Q: What chemical problem does this site pose for a binder?

A: The target, an acyl carrier protein from Campylobacterales (possibly just one domain), offers helices rich in tryptophan, tyrosine and leucine, bordered by loops. A nanobody must cover these greasy side chains while satisfying nearby polar groups. All structures and outcomes here are computed, so even plausible effects on binding remain predictions.

Q: The target sequence is: MDKENFKLLLKKANFNKRTFSQYLGLKYQSVNSWGNNGRNIPYWVESWLNLYIDNNRCKKIQEMLKDSGICK

The starting nanobody is: QVQLQESGGGLVQAGGSLRLSCTYSGQISRILMMGWFRQAPGKERETVATIFWKGGLTQYADAVKGRFTISRDNAKDTVYLEMNSLKPEDTAVYYCASRRLSDGSDEFDNWGQGTQVTVSS

A model of the two together, with the target as the first chain:
């Protein structure tokens, strides 16, 4: 995953680098260095962000169905 | 280091249910994820389910989706694998493992001893 895709996934997850680092218990300086000077973005980051985004969409859909009275 | 201890294995009839437990201790602040793996005789070890430490986000092998649930109870320092609708092909030794947040490895690097699950027809 490159820096641009990382920024896009952060935005889709409603994070920035600072809030992402706080949520995961990472140092901001580490997250901010990813993709710079040969420092790769860890492989698990993409997996985590995609799962987080999908989980949030599922929760929103479930809430919408409850509010509509279609599902309990 | 993180220490892992499995329990809850045994013999169960097809269609039955079983819950595996994995208690963990040690330096848990550096855990990225934990998982359950299984190995049947003569087969390679395979991933069953994983759970990310932050957010509790889960992944499952296709063969167990809808039947198995991985979960974590922070109060008991335990990760569970709830197995329902068990089939004879689920027979294996089940292992708990953890993967650390580290620069040098993307592999699960800490493993329990394993617990036998046998599903009879």

Numbering each chain sequentially, with no antibody scheme, how do they meet?

A: The nanobody's Leu32 in CDR1 and Phe52, Lys54, Leu57 and Gln59 in CDR2 cover the target's helices around Trp44, Trp48 and Leu51. In CDR3, Leu101 rests on the target's Leu26, and Asp103 forms a salt bridge with its Arg39.

Q: The first mutant combines M33R, D103P and G104Y. Of the old residues, only Asp103 has a steady partner, the target's Arg39. What happens?

A: It comes out ahead in the prediction and becomes the best design so far. Pro103 packs against the target's Ser30 and Trp34, with a backbone hydrogen bond to Trp34. Tyr104 only grazes the target, and Arg33 makes no steady contact. The binder's Ser102 and Asp106 gain hydrogen bonds to target Trp44 and Tyr43, respectively. CDR3 seems better seated, though no single replacement can be credited.

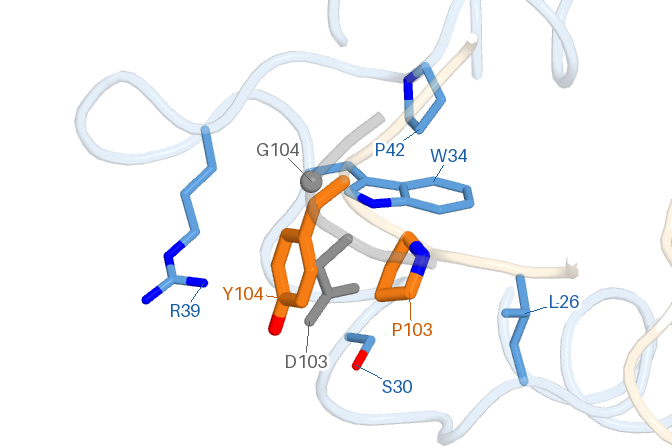
D103P and G104Y near target Ser30, Trp34 and Arg39, with old side chains gray, new ones orange and target residues blue. Each close-up shows one of several predicted models, with close polar atoms joined by dashes; the text counts only contacts that most of the models share.

Q: What about E107K, in CDR3, where the glutamate has no steady target contact?

A: This mutant comes out far behind in the prediction, with no reliable binding arrangement. Contacts do not explain it; perhaps another positive charge is unwelcome in a loop already carrying Arg99 and Arg100.

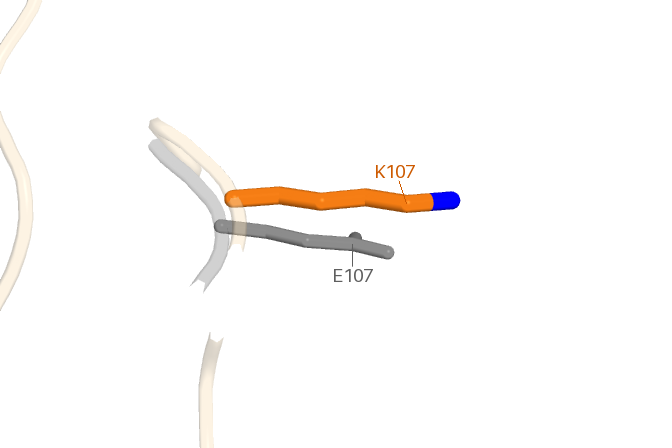
E107K, with no target residue close enough to draw.

Q: Next come F52L, L101H and S102D. Phe52 packs on the target's Trp44, Trp48 and Leu51, Leu101 on its Gly25, Leu26 and Trp44, and Ser102's backbone bonds to Trp44.

A: The prediction puts this far behind, and the chains find no dependable fit. All three positions meet the target's Trp44, so a smaller side chain and more polar ones may spoil its cover.

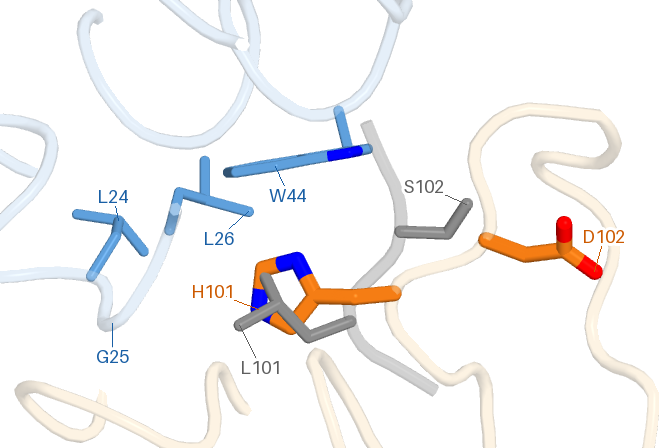
L101H and S102D near target Gly25, Leu26 and Trp44.

Q: And R99Q, R100S and E107K together? Arg99 brushes the target's Trp44; the other two have no steady contact.

A: They come out far ahead in the prediction, giving a new best design so far. Gln99 still brushes Trp44, Ser100 and Lys107 touch nothing steadily, and Pro103 gains packing on target Leu26. Contacts explain little. Since E107K alone fell behind, removing the arginines may relieve repulsion within the loop or with this lysine-rich target.

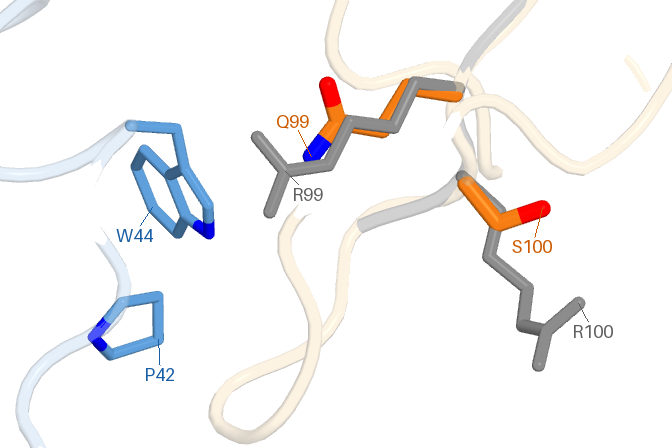
R99Q and R100S near target Pro42 and Trp44.

Q: P103D restores the original aspartate. Proline packs on the target's Leu26, Ser30 and Trp34, and its backbone bonds to Trp34. How does that fare?

A: It comes out ahead in the prediction and is carried forward. Asp103 gives up Leu26 but keeps the other contacts and adds a hydrogen bond to Ser30, which probably explains the gain. Its original salt bridge does not return: the same residue now does a different job.

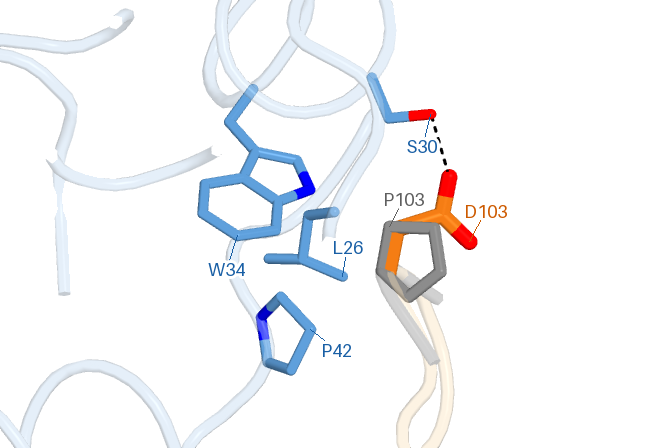
P103D near target Leu26, Ser30 and Trp34.

Q: What of Q99M, L101P and S105D? Gln99 skims the target's Trp44, Leu101 packs on its Gly25, Leu26 and Trp44, and Ser105 skims Pro42 and Trp44.

A: This mutant lands far behind in the prediction. Asp105 packs on target Tyr43, but Met99 has no steady contact and Pro101 hardly reaches Trp44. The binder's Ser102 loses its bond to Trp44, and Lys54 its bond to Tyr23 and packing on Trp48. Proline may both remove a hydrophobic anchor and distort the loop.

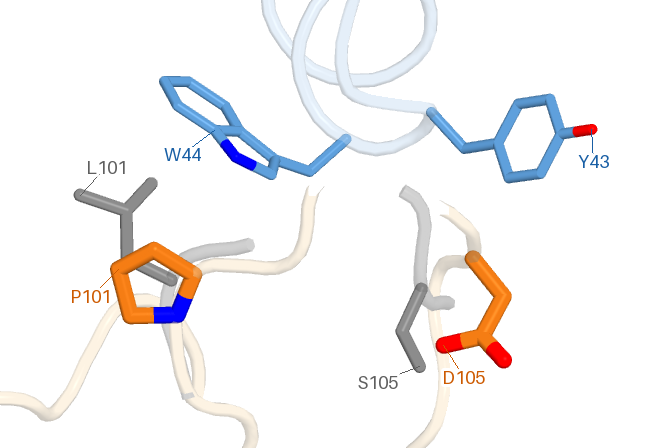
L101P and S105D near target Tyr43 and Trp44.

Q: Consider K54V, L57V and Q99Y. Lys54 packs on the target's Tyr23, Leu24 and Trp48, hydrogen-bonding to Tyr23 and Trp48. Leu57 covers Trp48, Leu51, Tyr52 and Asn55, while Gln99 skims Trp44.

A: Far behind in the prediction, with no convincing complex. Short, branched valines probably lack the reach of lysine and leucine, though Tyr99 may share the blame.

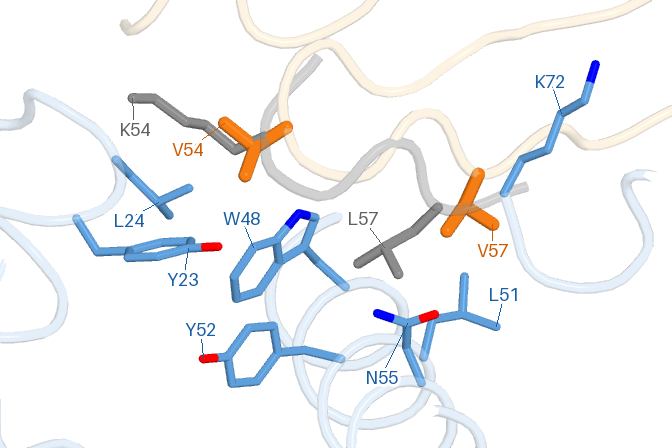
K54V and L57V near target Tyr23, Leu24, Trp48, Leu51, Tyr52 and Asn55.

Q: What does F52L do alone? The ring lies against the target's Trp44, Ser47, Trp48 and Leu51.

A: It too comes out far behind in the prediction, without a trustworthy pose. Leucine is hydrophobic, but apparently cannot replace a broad ring against these tryptophans. This replacement could by itself account for the earlier setback that included it.

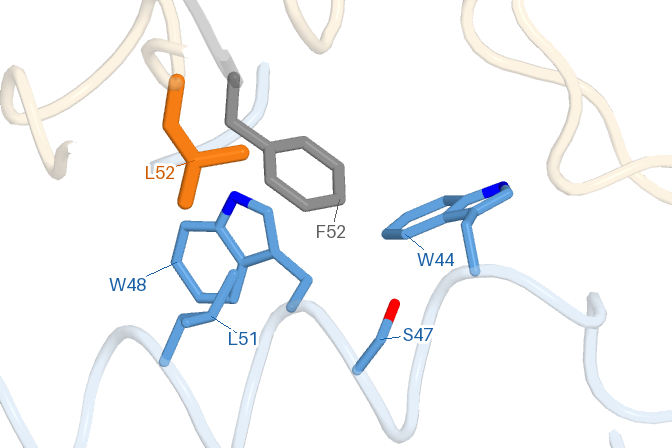
F52L near target Trp44, Ser47, Trp48 and Leu51.

Q: And R33L, in CDR1, where arginine only grazes the target's Trp44?

A: The prediction places it far behind. Leu33 grazes target Tyr43 instead. The binder's Lys54 loses its Tyr23 bond and Trp48 packing, and Leu101 slips off Gly25. Arg33 may help position the neighboring loops.

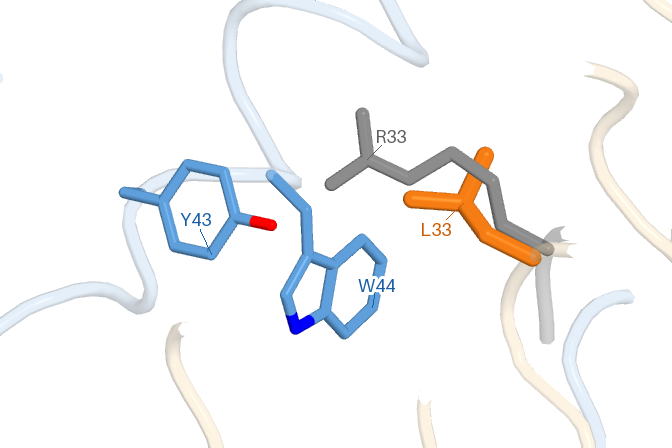
R33L near target Tyr43 and Trp44.

Q: Take L32F, T58A and D106S. Leu32 packs on the target's Trp44, and Thr58 brushes its Leu51. Asp106 packs on Pro42 and Tyr43 and bonds to the backbone of Tyr43 and Trp44.

A: Together they fall far behind in the prediction, and no pose is credible. Serine may be a poor substitute for a carboxylate accepting backbone hydrogen bonds, or Phe32 may crowd Trp44.

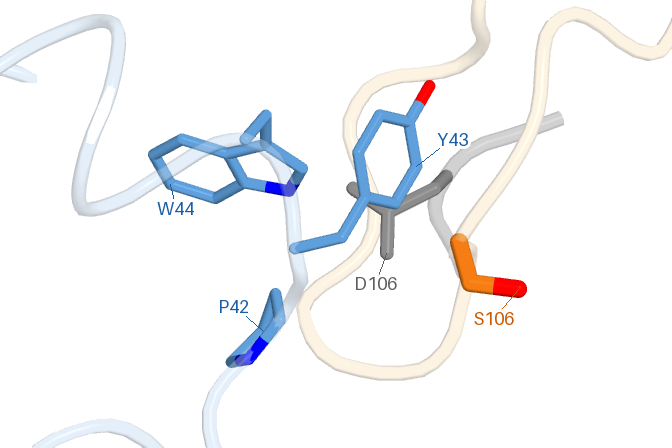
D106S near target Pro42, Tyr43 and Trp44.

Q: What if L32F joins L101E and Y104N? Both leucines pack on the target's Trp44, Leu101 also on Gly25 and Leu26, and Tyr104 grazes Pro42.

A: That comes out far behind in the prediction, with the docking uncertain. Burying glutamate against a greasy patch is likely costly. Phe32 is again suspect, but never appears alone.

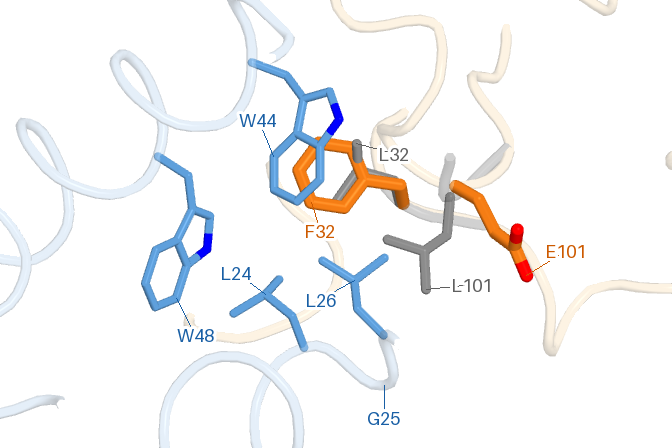
L101E and L32F near target Gly25, Leu26, Trp44 and Trp48.

Q: How about L57F, D103G and Y104T? Leu57 covers the target's Trp48, Leu51, Tyr52 and Asn55, Asp103 holds its Ser30 and Trp34, and Tyr104 grazes Pro42.

A: This mutant comes out behind in the prediction. Phe57 and Thr104 keep their predecessors' partners, but Gly103 retains only the backbone bond to Trp34, and Lys54 loses its bond to target Tyr23. Those losses plausibly explain the decline.

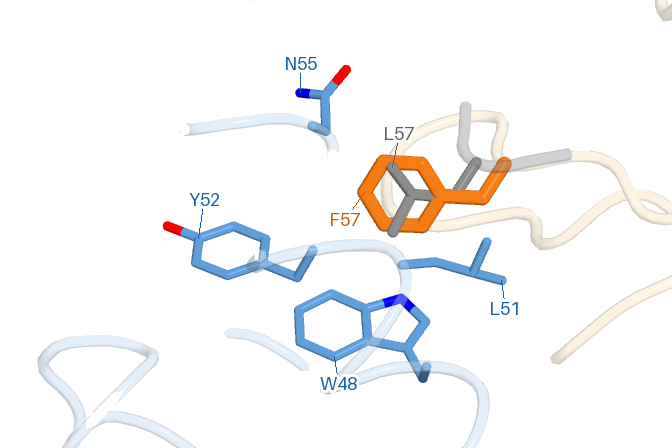
L57F near target Trp48, Leu51, Tyr52 and Asn55.

Q: And Y104R alone, replacing that light touch on the target's Pro42?

A: It comes out about level in the prediction, so tyrosine stays. Arg104 sits near the like charge of target Arg39 without evident cost, suggesting an exposed, tolerant position.

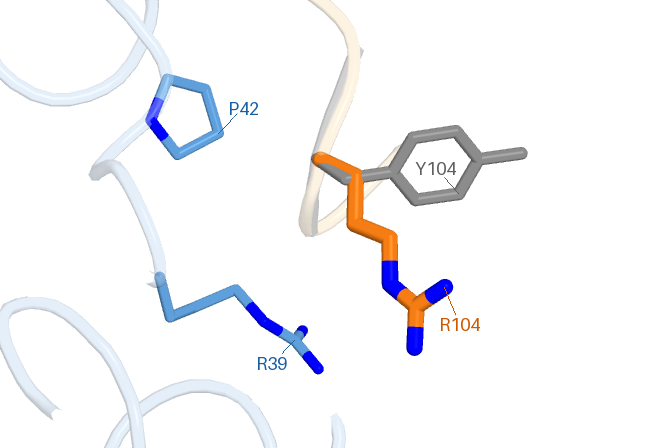
Y104R near target Arg39 and Pro42.

Q: Next door, what does S105W do? Serine skims the target's Pro42 and Trp44.

A: The prediction leaves it far behind. Tryptophan also merely skims them, while the binder's Asp106 trades packing on Pro42 for Trp44. The bulk may disturb the loop without adding useful contact.

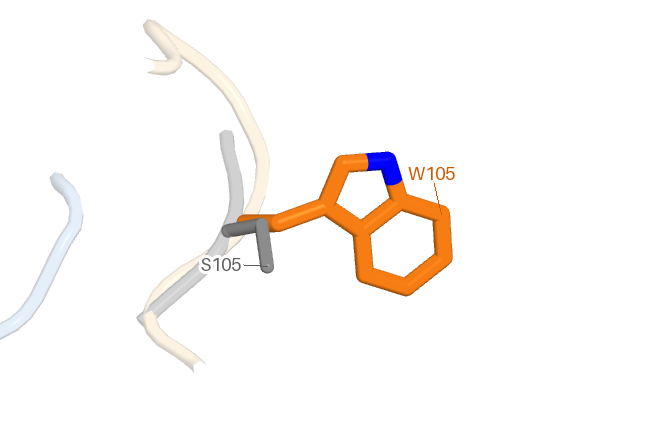
S105W, with no target residue close enough to draw.

Q: What about R33M, Q99M and K107E? Arg33 and Gln99 brush the target's Trp44, and Lys107 has no steady partner.

A: They come out far behind in the prediction, with no settled pose. Direct contacts offer little explanation, though losing Arg33 was also costly in R33L.

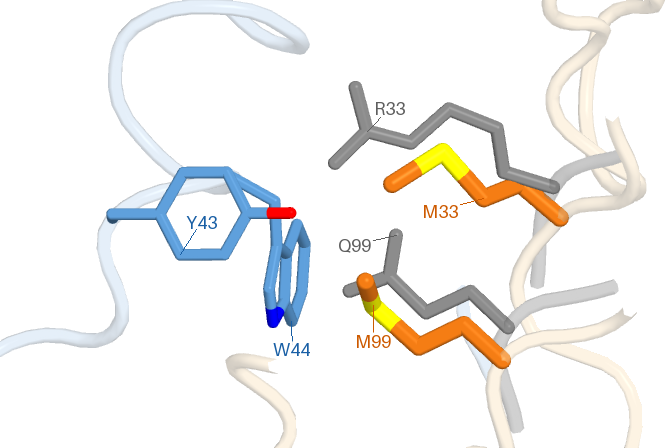
Q99M and R33M near target Tyr43 and Trp44.

Q: And L101F, where leucine nestles against the target's Gly25, Leu26 and Trp44?

A: It comes out far behind in the prediction. Phe101 keeps Leu26 and Trp44 but loses Gly25. The binder's Asp103 lets go of Ser30, and Lys54 stops packing on Trp48. The larger ring probably shifts the whole fit.

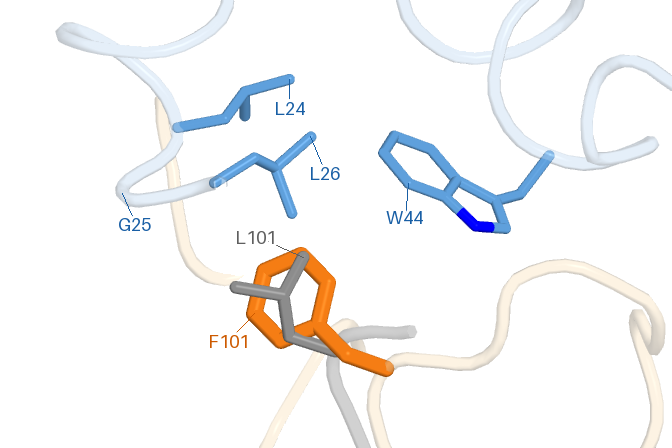
L101F near target Gly25, Leu26 and Trp44.

Q: Which design is best overall?

A: The one reached with P103D, which comes out far ahead of the start in the prediction, with a confidently modelled interface. Its net replacements are M33R, R99Q, R100S, G104Y and E107K.

Its sequence is: QVQLQESGGGLVQAGGSLRLSCTYSGQISRILRMGWFRQAPGKERETVATIFWKGGLTQYADAVKGRFTISRDNAKDTVYLEMNSLKPEDTAVYYCASQSLSDYSDKFDNWGQGTQVTVSS

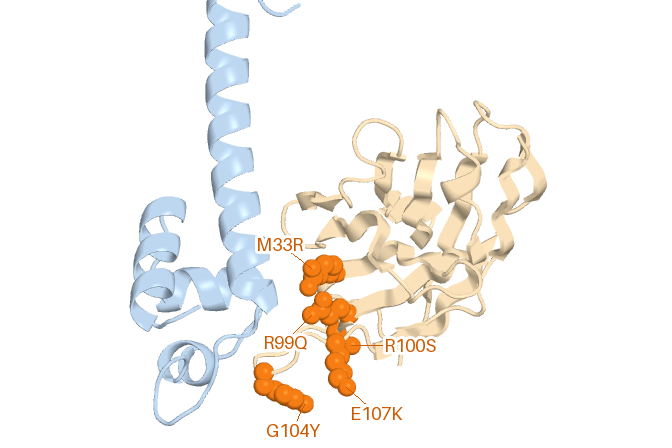
The final complex, target pale blue and nanobody pale orange, with side chains that differ from the start as orange spheres.

Q: What does this target want from a binder?

A: The predictions favor hydrophobic cover of the right shape around the target's Trp44 and Trp48, with an aromatic ring at binder position 52 and leucine at 101. Leu32, Leu57 and the long Lys54 also appear worth keeping, though they change only in combinations. At the polar edge, the predictions favor Asp103 for the target's Ser30 and Trp34, and probably Asp106 for the backbone of its Tyr43 and Trp44, alongside Ser102's backbone bond.

They also favor Arg33 despite its light contact, and Gln99, Ser100 and Lys107 as a set, while 104 accepts tyrosine or arginine. They disfavor shrinking Phe52, enlarging Leu101 or Ser105, and adding Lys107 while Arg99 and Arg100 remain; proline or polar residues at 101 look risky too.